User: The target is a bacterial four helix bundle protein: MQNDKSKFKDEFKRRIYRFALEIIRFIDELPKGNTCKIIGNQLLRSATSIGANIIEASAASSRKDYTNFFNYSLKSANETKFWLALLRDSGKADKDRTNILLKETNEIANILASSILTLKGKR
The starting minibinder, 84 residues long, is: SEYEERYEELAAMFMRLLEKAAAGKLTVEELADGLIEVQRFLEENDDLRDEFGIDLPSVVTMLAEEAGFSDEEAEEVRRRLEAN

In silico complex, binder last:
Amino acid sequence: MQNDKSKFKDEFKRRIYRFALEIIRFIDELPKGNTCKIIGNQLLRSATSIGANIIEASAASSRKDYTNFFNYSLKSANETKFWLALLRDSGKADKDRTNILLKETNEIANILASSILTLKGKR
Amino acid sequence: SEYEERYEELAAMFMRLLEKAAAGKLTVEELADGLIEVQRFLEENDDLRDEFGIDLPSVVTMLAEEAGFSDEEAEEVRRRLEAN
Repeated sequence: MQNDKSKFKDEFKRRIYRFALEIIRFIDELPKGNTCKIIGNQLLRSATSIGANIIEASAASSRKDYTNFFNYSLKSANETKFWLALLRDSGKADKDRTNILLKETNEIANILASSILTLKGKR
Repeated sequence: SEYEERYEELAAMFMRLLEKAAAGKLTVEELADGLIEVQRFLEENDDLRDEFGIDLPSVVTMLAEEAGFSDEEAEEVRRRLEAN
């Protein structure tokens, strides 16, 4: 009976991991230059923090702490959207590829937001 | 749309700071003043603040390192952000 929740959590963690790998590849392909270096470093930190916070949630000792790690993950996902949008709109990154990553970031953020509402008993 | 215009304003604030840092022309005062402007803008625009989880202390760290600021200079920028 808990297999569906466990399966969803495993599938979501794998999705976040694949997303982080795509972000790393995307950063490696950015134009050379200090502006892309600065933004790329922030993008890397925020994107990998999405998964890091979900891993931390697995070790949480209370429902409140568990929910807080999901909030941190959501904040990291939202920050990732900002850096991706900045790269697209500044002309530093390919628009089509960046839009694919933005769509995935938004979907991850929506899942995190929905999970937080459930954890708070609002759903 | 109004939302897109407010996003573009936020993005422009960041791009000015980033480009000055990348060019080696960002001062401690400019970083502090620029991030205070961003902070106030985000405080006035709850939807953008909630949509984008920008970590201003991390931005201070990265831009201070790129600009060659001392640890004390970077901490002064953080103190000014916290005091605002």
Where do they meet?

Advisor: On the target's helices, around a hydrophobic patch of I38, I39, F82, W83 and L86. Binder helix 1 lies across it with Y7, L10, F14, M15 and L18. F52 in helix 3, I54 in the following loop, and V59 and M62 in helix 4 add packing. Binder E51 and E66 form salt bridges with target K81 and K37, respectively. All structures and binding changes here come from computational predictions, not measurements.

User: What do the substitutions E19→Y in helix 1 and I54→E in the loop do?

Advisor: This candidate comes out far behind the start in the prediction. Binder E19 only grazes target T35, while I54 rests against target F82. The candidate cannot be placed reliably, so its contacts are unknown. A charge beside that aromatic ring is plausibly costly, but neither substitution is isolated.

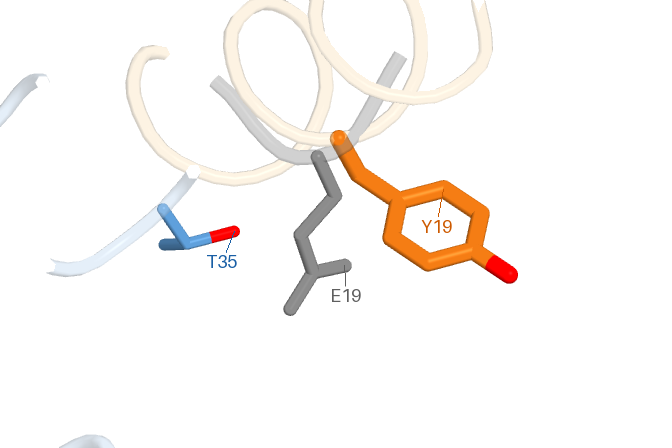
E19→Y near target T35, overlaid on the earlier pose, with the old side chain gray, the new one orange and target residues blue. The close-ups each come from a single predicted structure, whose polar contacts are dashed; the text counts only contacts that most of the models share.

User: What about F14→V in helix 1 with S58→N in helix 4?

Advisor: The pair is expected to enhance affinity and becomes the running best. Binder F14 touches target F82 and W83, and the smaller valine keeps only F82. Where serine hardly reaches the target, N58 hydrogen-bonds to its Q42 and lies against its R45. The longer polar side chain may help, though either change could be responsible.

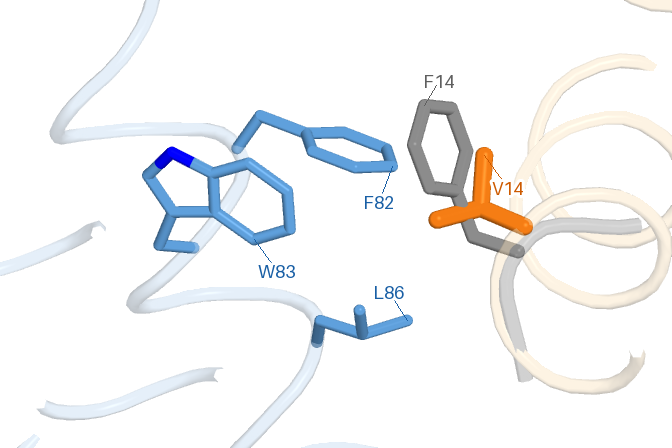
F14→V with target F82, W83 and L86.

User: And E19→N with F52→L in helix 3?

Advisor: The predicted effect is strongly negative, and no dependable pose emerges. Binder F52 lies against target K81 and F82, a surface leucine may cover less well. However, both candidates that replace E19 fare badly, so that residue may matter despite its marginal contact.

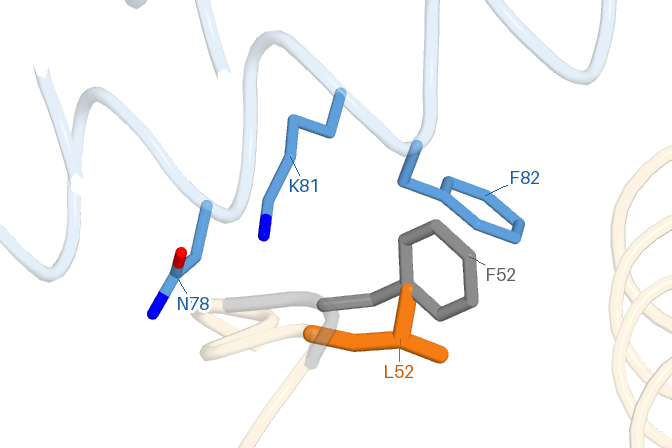
F52→L overlaid on the earlier pose, with target N78, K81 and F82.

User: How does E51→V in helix 3 fare alone?

Advisor: It is expected to be a much weaker binder. Valine cannot form the salt bridge to target K81 and only brushes that residue and N78. Binder Y7 also loses its hydrogen bond to target D89, and binder A22 its packing with target T35. This polar edge seems ill suited to a hydrophobic, β-branched residue.

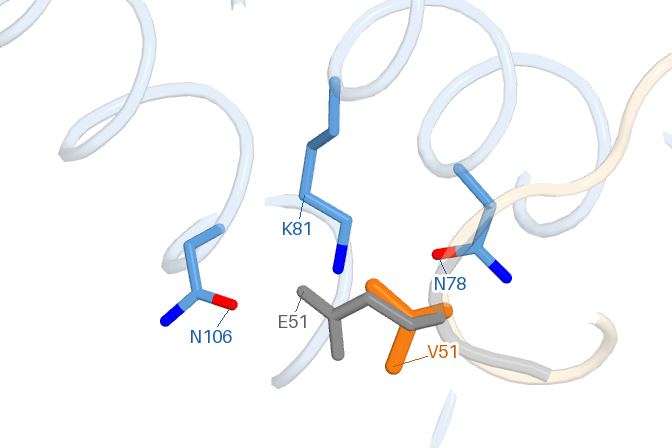
E51→V with target N78, K81 and N106.

User: What does D55→S in the loop do?

Advisor: It is predicted to diminish binding. Binder D55 sits near the like-charged target E79, so serine, which scarcely touches E79, might seem a relief. Yet binder Y7 and E66 lose their polar links to target D89 and K37. The local contacts don't explain the result.

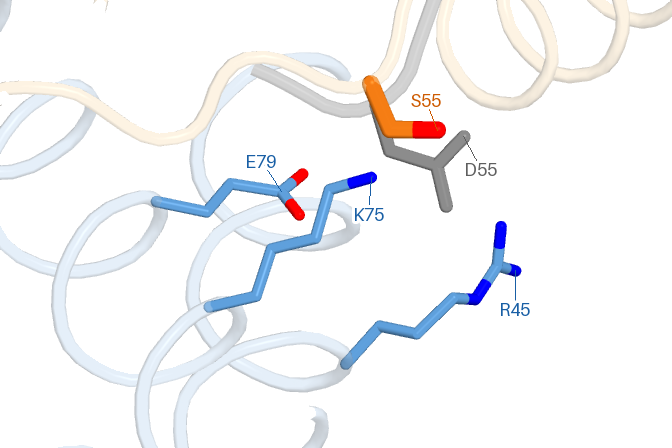
D55→S with target R45, K75 and E79.

User: Suppose both positions change, with E51→F and D55→T?

Advisor: That candidate falls far behind in the prediction and has no trustworthy pose. It removes two acidic groups, including the partner of target K81. This agrees with the single substitutions at these positions, though their shares here cannot be separated.

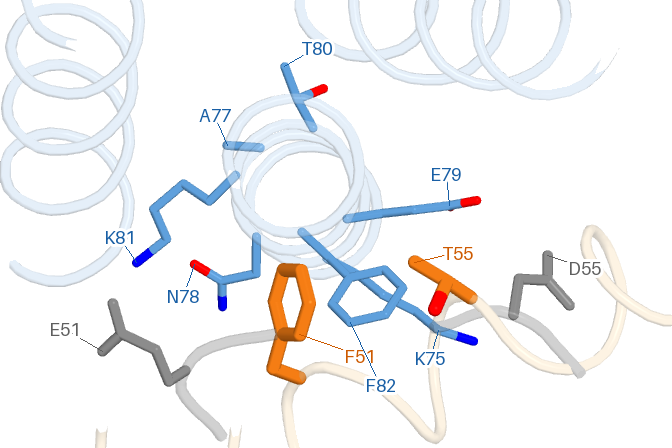
E51→F and D55→T overlaid on the earlier pose, with target residues including N78, E79 and K81.

User: What happens with M62→Q in helix 4?

Advisor: It is predicted to boost binding and joins the running best. Methionine contacts target I38 and Q42. Glutamine keeps I38, and both touches and hydrogen-bonds to target N41. Binder V14 now reaches target W83, while binder D55 gains a salt bridge to target R45 and a backbone hydrogen bond to target E79. A similarly long side chain with a polar tip appears to suit this border of the hydrophobic patch.

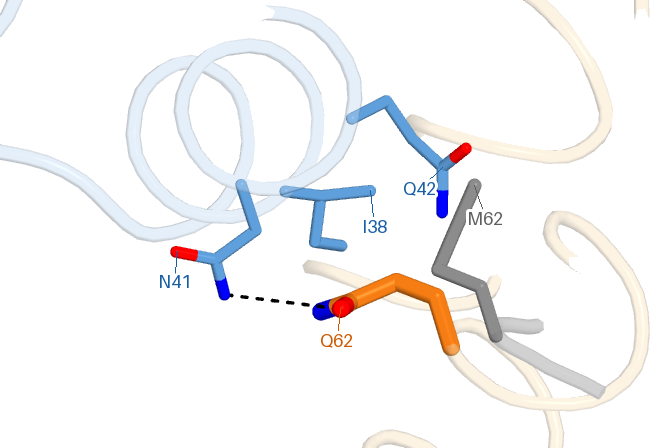
M62→Q with target I38, N41 and Q42.

User: And G53→K in the loop?

Advisor: Predicted binding is about unchanged, so the running best keeps glycine. Lysine settles against target K75 and N78, which glycine only skims, and binder F52 gains a backbone-to-backbone hydrogen bond with target E79. Extra contact does not guarantee a gain.

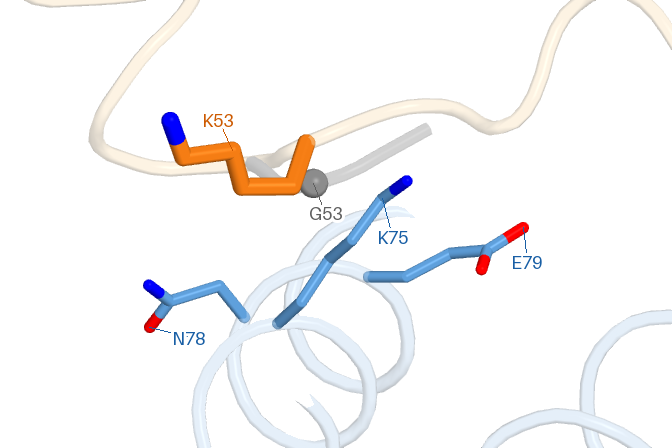
G53→K with target K75, N78 and E79.

User: What about G53→N together with L18→I in helix 1?

Advisor: This candidate comes out ahead in the prediction and is the new running best. Binder L18 contacts target I39, whereas isoleucine also reaches target T35 and I38. Binder N53 rests on target K75 and hydrogen-bonds to its backbone. Binder F52 gains the backbone bond to target E79, and binder I54 reaches target W83. Better hydrophobic fit, a better anchored loop or both could account for it.

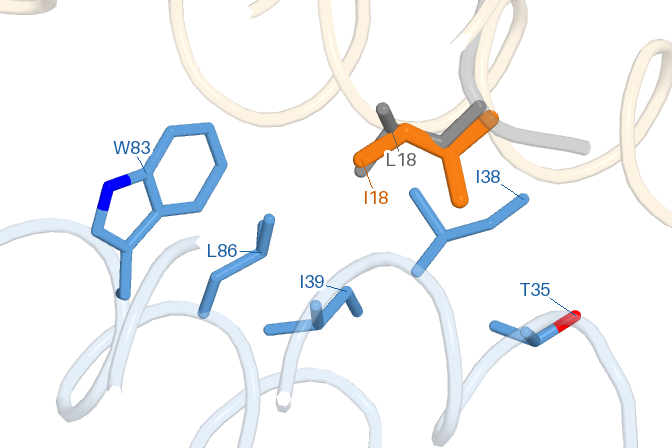
L18→I with target T35, I38, I39, W83 and L86.

User: How do N58→Q and Q62→M in helix 4 compare?

Advisor: Together they are expected to reduce affinity. Binder Q58 still touches target R45 but lacks the backbone hydrogen bond to target Q42. Methionine gives up the hydrogen bonds that binder Q62 now makes to target Q42 and the backbone of target I38. The loop also loses contacts with target R45, E79 and W83, suggesting that helix 4 helps seat it.

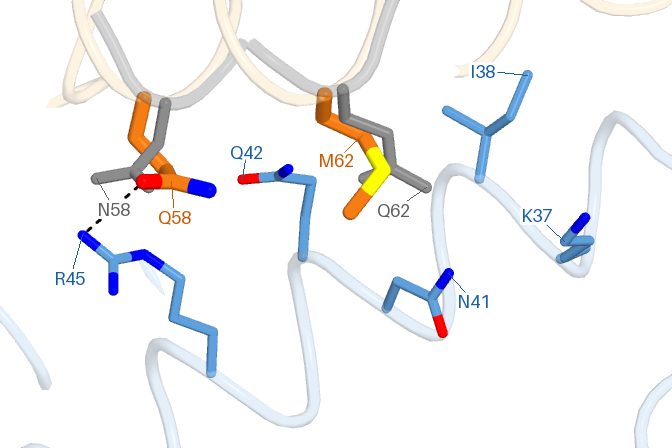
Q62→M and N58→Q with target K37, I38, N41, Q42 and R45.

User: And A11→S with I18→N, both in helix 1?

Advisor: The predicted effect is negative. Binder position 11 stays at the fringe of target F82 and L86. Binder N18 keeps target I39 and hydrogen-bonds to target Q42, but lets go of target T35 and I38, and binder N58 and Q62 lose backbone hydrogen bonds. Reduced hydrophobic packing is a likely cause, although serine may contribute.

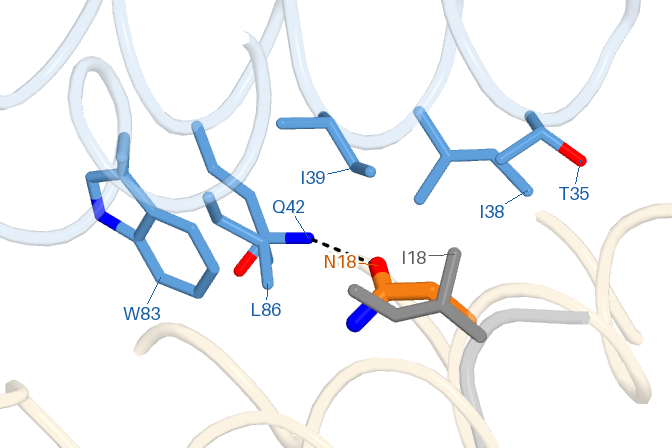
I18→N with target residues including T35, I38, I39 and Q42.

User: What comes of N53→H with Q62→A?

Advisor: The candidate comes out about level in the prediction and is not kept. Histidine trades the hydrogen bond to target K75 for packing along target K75, N78 and E79. Alanine loses glutamine's hydrogen bonds and hardly reaches target Q42. The changes may offset each other, or those bonds may be dispensable.

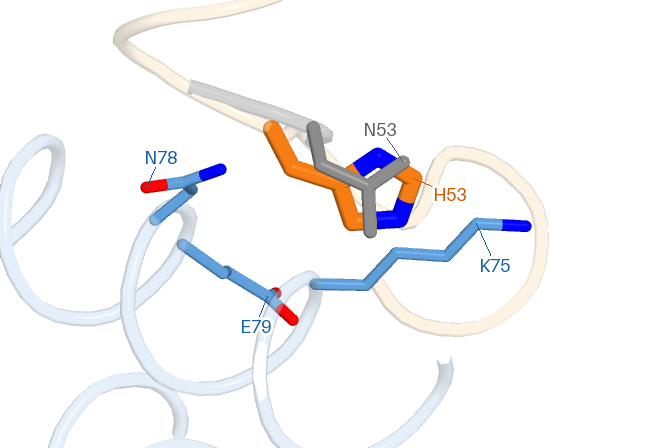
N53→H with target K75, N78 and E79.

User: What about A11→L with E51→D?

Advisor: Expected affinity stays much the same, and the running best stands. Leucine reaches target F82, L86 and D89 as alanine cannot, though binder Y7 comes off F82. The shorter aspartate loses the salt bridge to target K81. The new packing may compensate, or keeping a negative charge may matter more than the bridge itself.

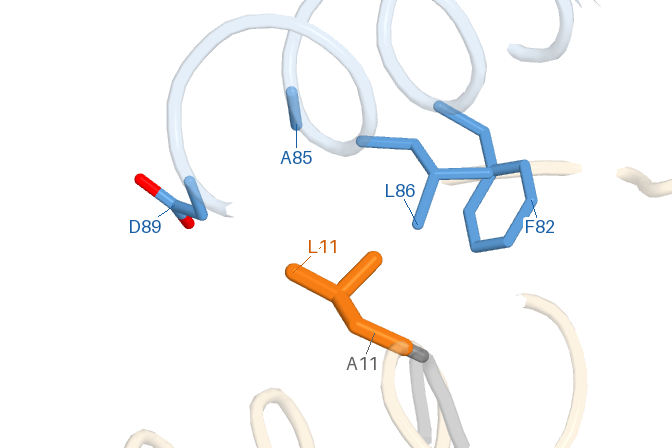
A11→L with target F82, A85, L86 and D89.

User: How does E66→L in helix 4 do?

Advisor: It is predicted to diminish binding sharply. Leucine retains contact with target I38 and adds target N34, but cannot pair with target K37. Binder D55 also loses its links to target R45 and E79. Added packing apparently cannot replace the charge pair here.

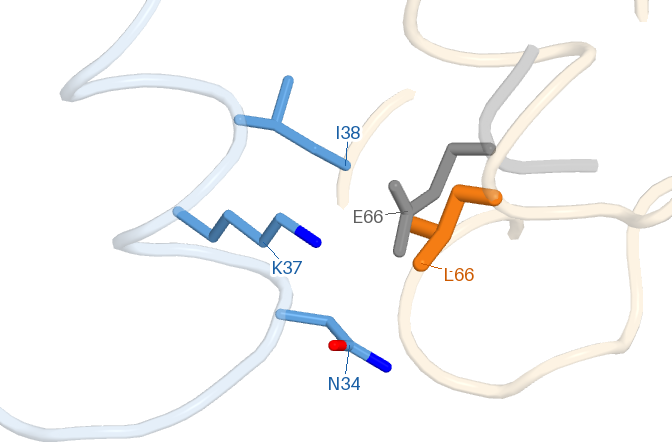
E66→L with target N34, K37 and I38.

User: And Q62→M on its own?

Advisor: The reversion comes out behind in the prediction. Methionine lies against target I38 and Q42 without glutamine's hydrogen bonds. Although binder N58 gains a hydrogen bond to target Q42, binder V14 and I54 leave target W83, and binder D55 loses target R45. This isolates the preference for glutamine over methionine, which may work partly through those other contacts.

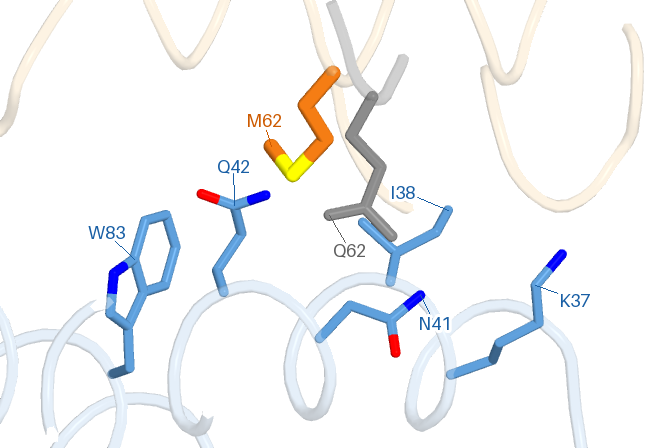
Q62→M with target K37, I38, N41, Q42 and W83.

User: What about N53→M in the loop with V59→M in helix 4?

Advisor: This is expected to be a weaker binder. Binder M53 touches target Y72 and K75 but loses asparagine's hydrogen bond, while position 59 stays on target W83. Despite some new contacts elsewhere, binder E51 loses its salt bridge to target K81, and binder Y7 its hydrogen bond to target D89. Either longer side chain could be disturbing the fit.

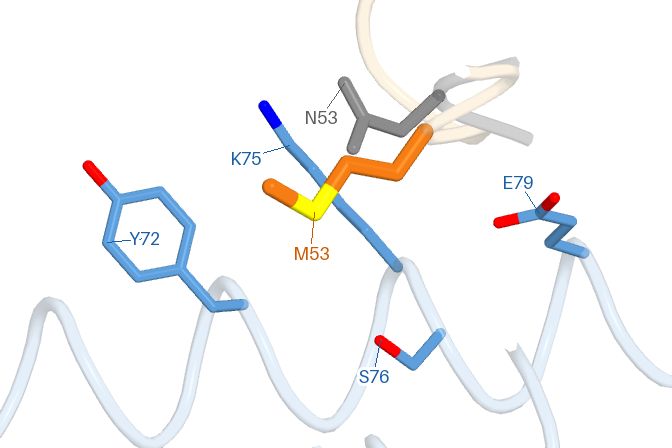
N53→M with target Y72, K75, S76 and E79, the earlier binder overlaid on the new pose.

User: And I54→E with Q62→E?

Advisor: The pair is expected to reduce affinity greatly. Binder I54 sits on target F82 and W83, but glutamate there finds no stable contact. Binder E62 leaves target I38, N41 and Q42 and merely grazes target N78. The binder shifts, and helix 3 loses its polar links to target N78, E79 and K81. Charge near the hydrophobic patch is a plausible cause, though neither substitution is tested alone.

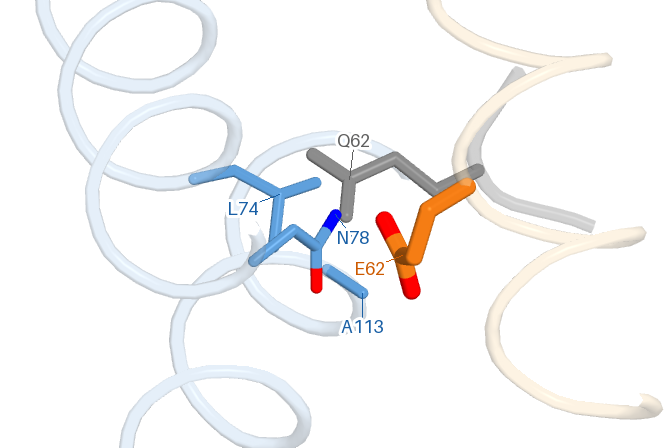
Q62→E with target L74, N78 and A113, the earlier binder overlaid on the new pose.

User: Which design is best overall?

Advisor: The one carrying F14→V, L18→I, G53→N, S58→N and M62→Q. It comes out far ahead of the start in the prediction, with a confidently modelled interface.
Its sequence is: SEYEERYEELAAMVMRLIEKAAAGKLTVEELADGLIEVQRFLEENDDLRDEFNIDLPNVVTQLAEEAGFSDEEAEEVRRRLEAN

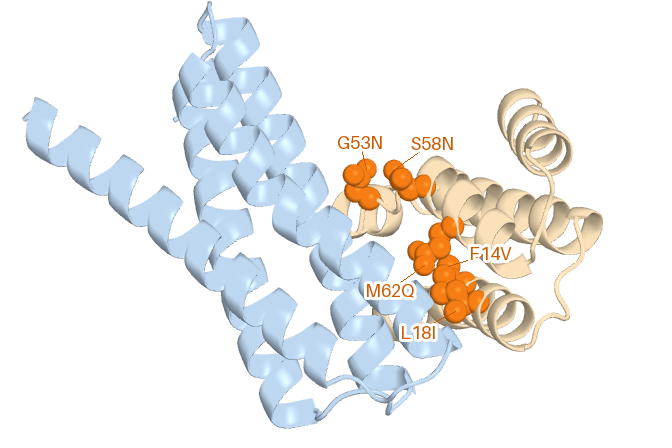
The final complex, with the target pale blue, the binder pale orange and side chains that differ from the start as orange spheres.

User: What does this target want from a binder?

Advisor: The predictions favor a hydrophobic center with a polar rim. Binder Y7, L10, V14, F52, I54 and V59 cover the target's F82 and W83 patch, while binder M15, I18 and L63 cover the region around target I38 and I39.

At the rim, they favor acidic residues at binder positions 51, 55 and 66, facing target K81, R45 and K37. Replacing any one alone with the uncharged residue tried lowers predicted binding. Neutral amides suit binder positions 53, 58 and 62, though only glutamine's advantage over methionine at 62 is isolated, and a candidate with H53 and A62 does about as well.

The predictions argue against trading rim salt bridges for hydrophobic side chains. With less certainty, because the substitutions come in pairs, they also disfavor a charge at binder position 54, a polar residue at 18, a smaller one at 52, and replacing binder E19.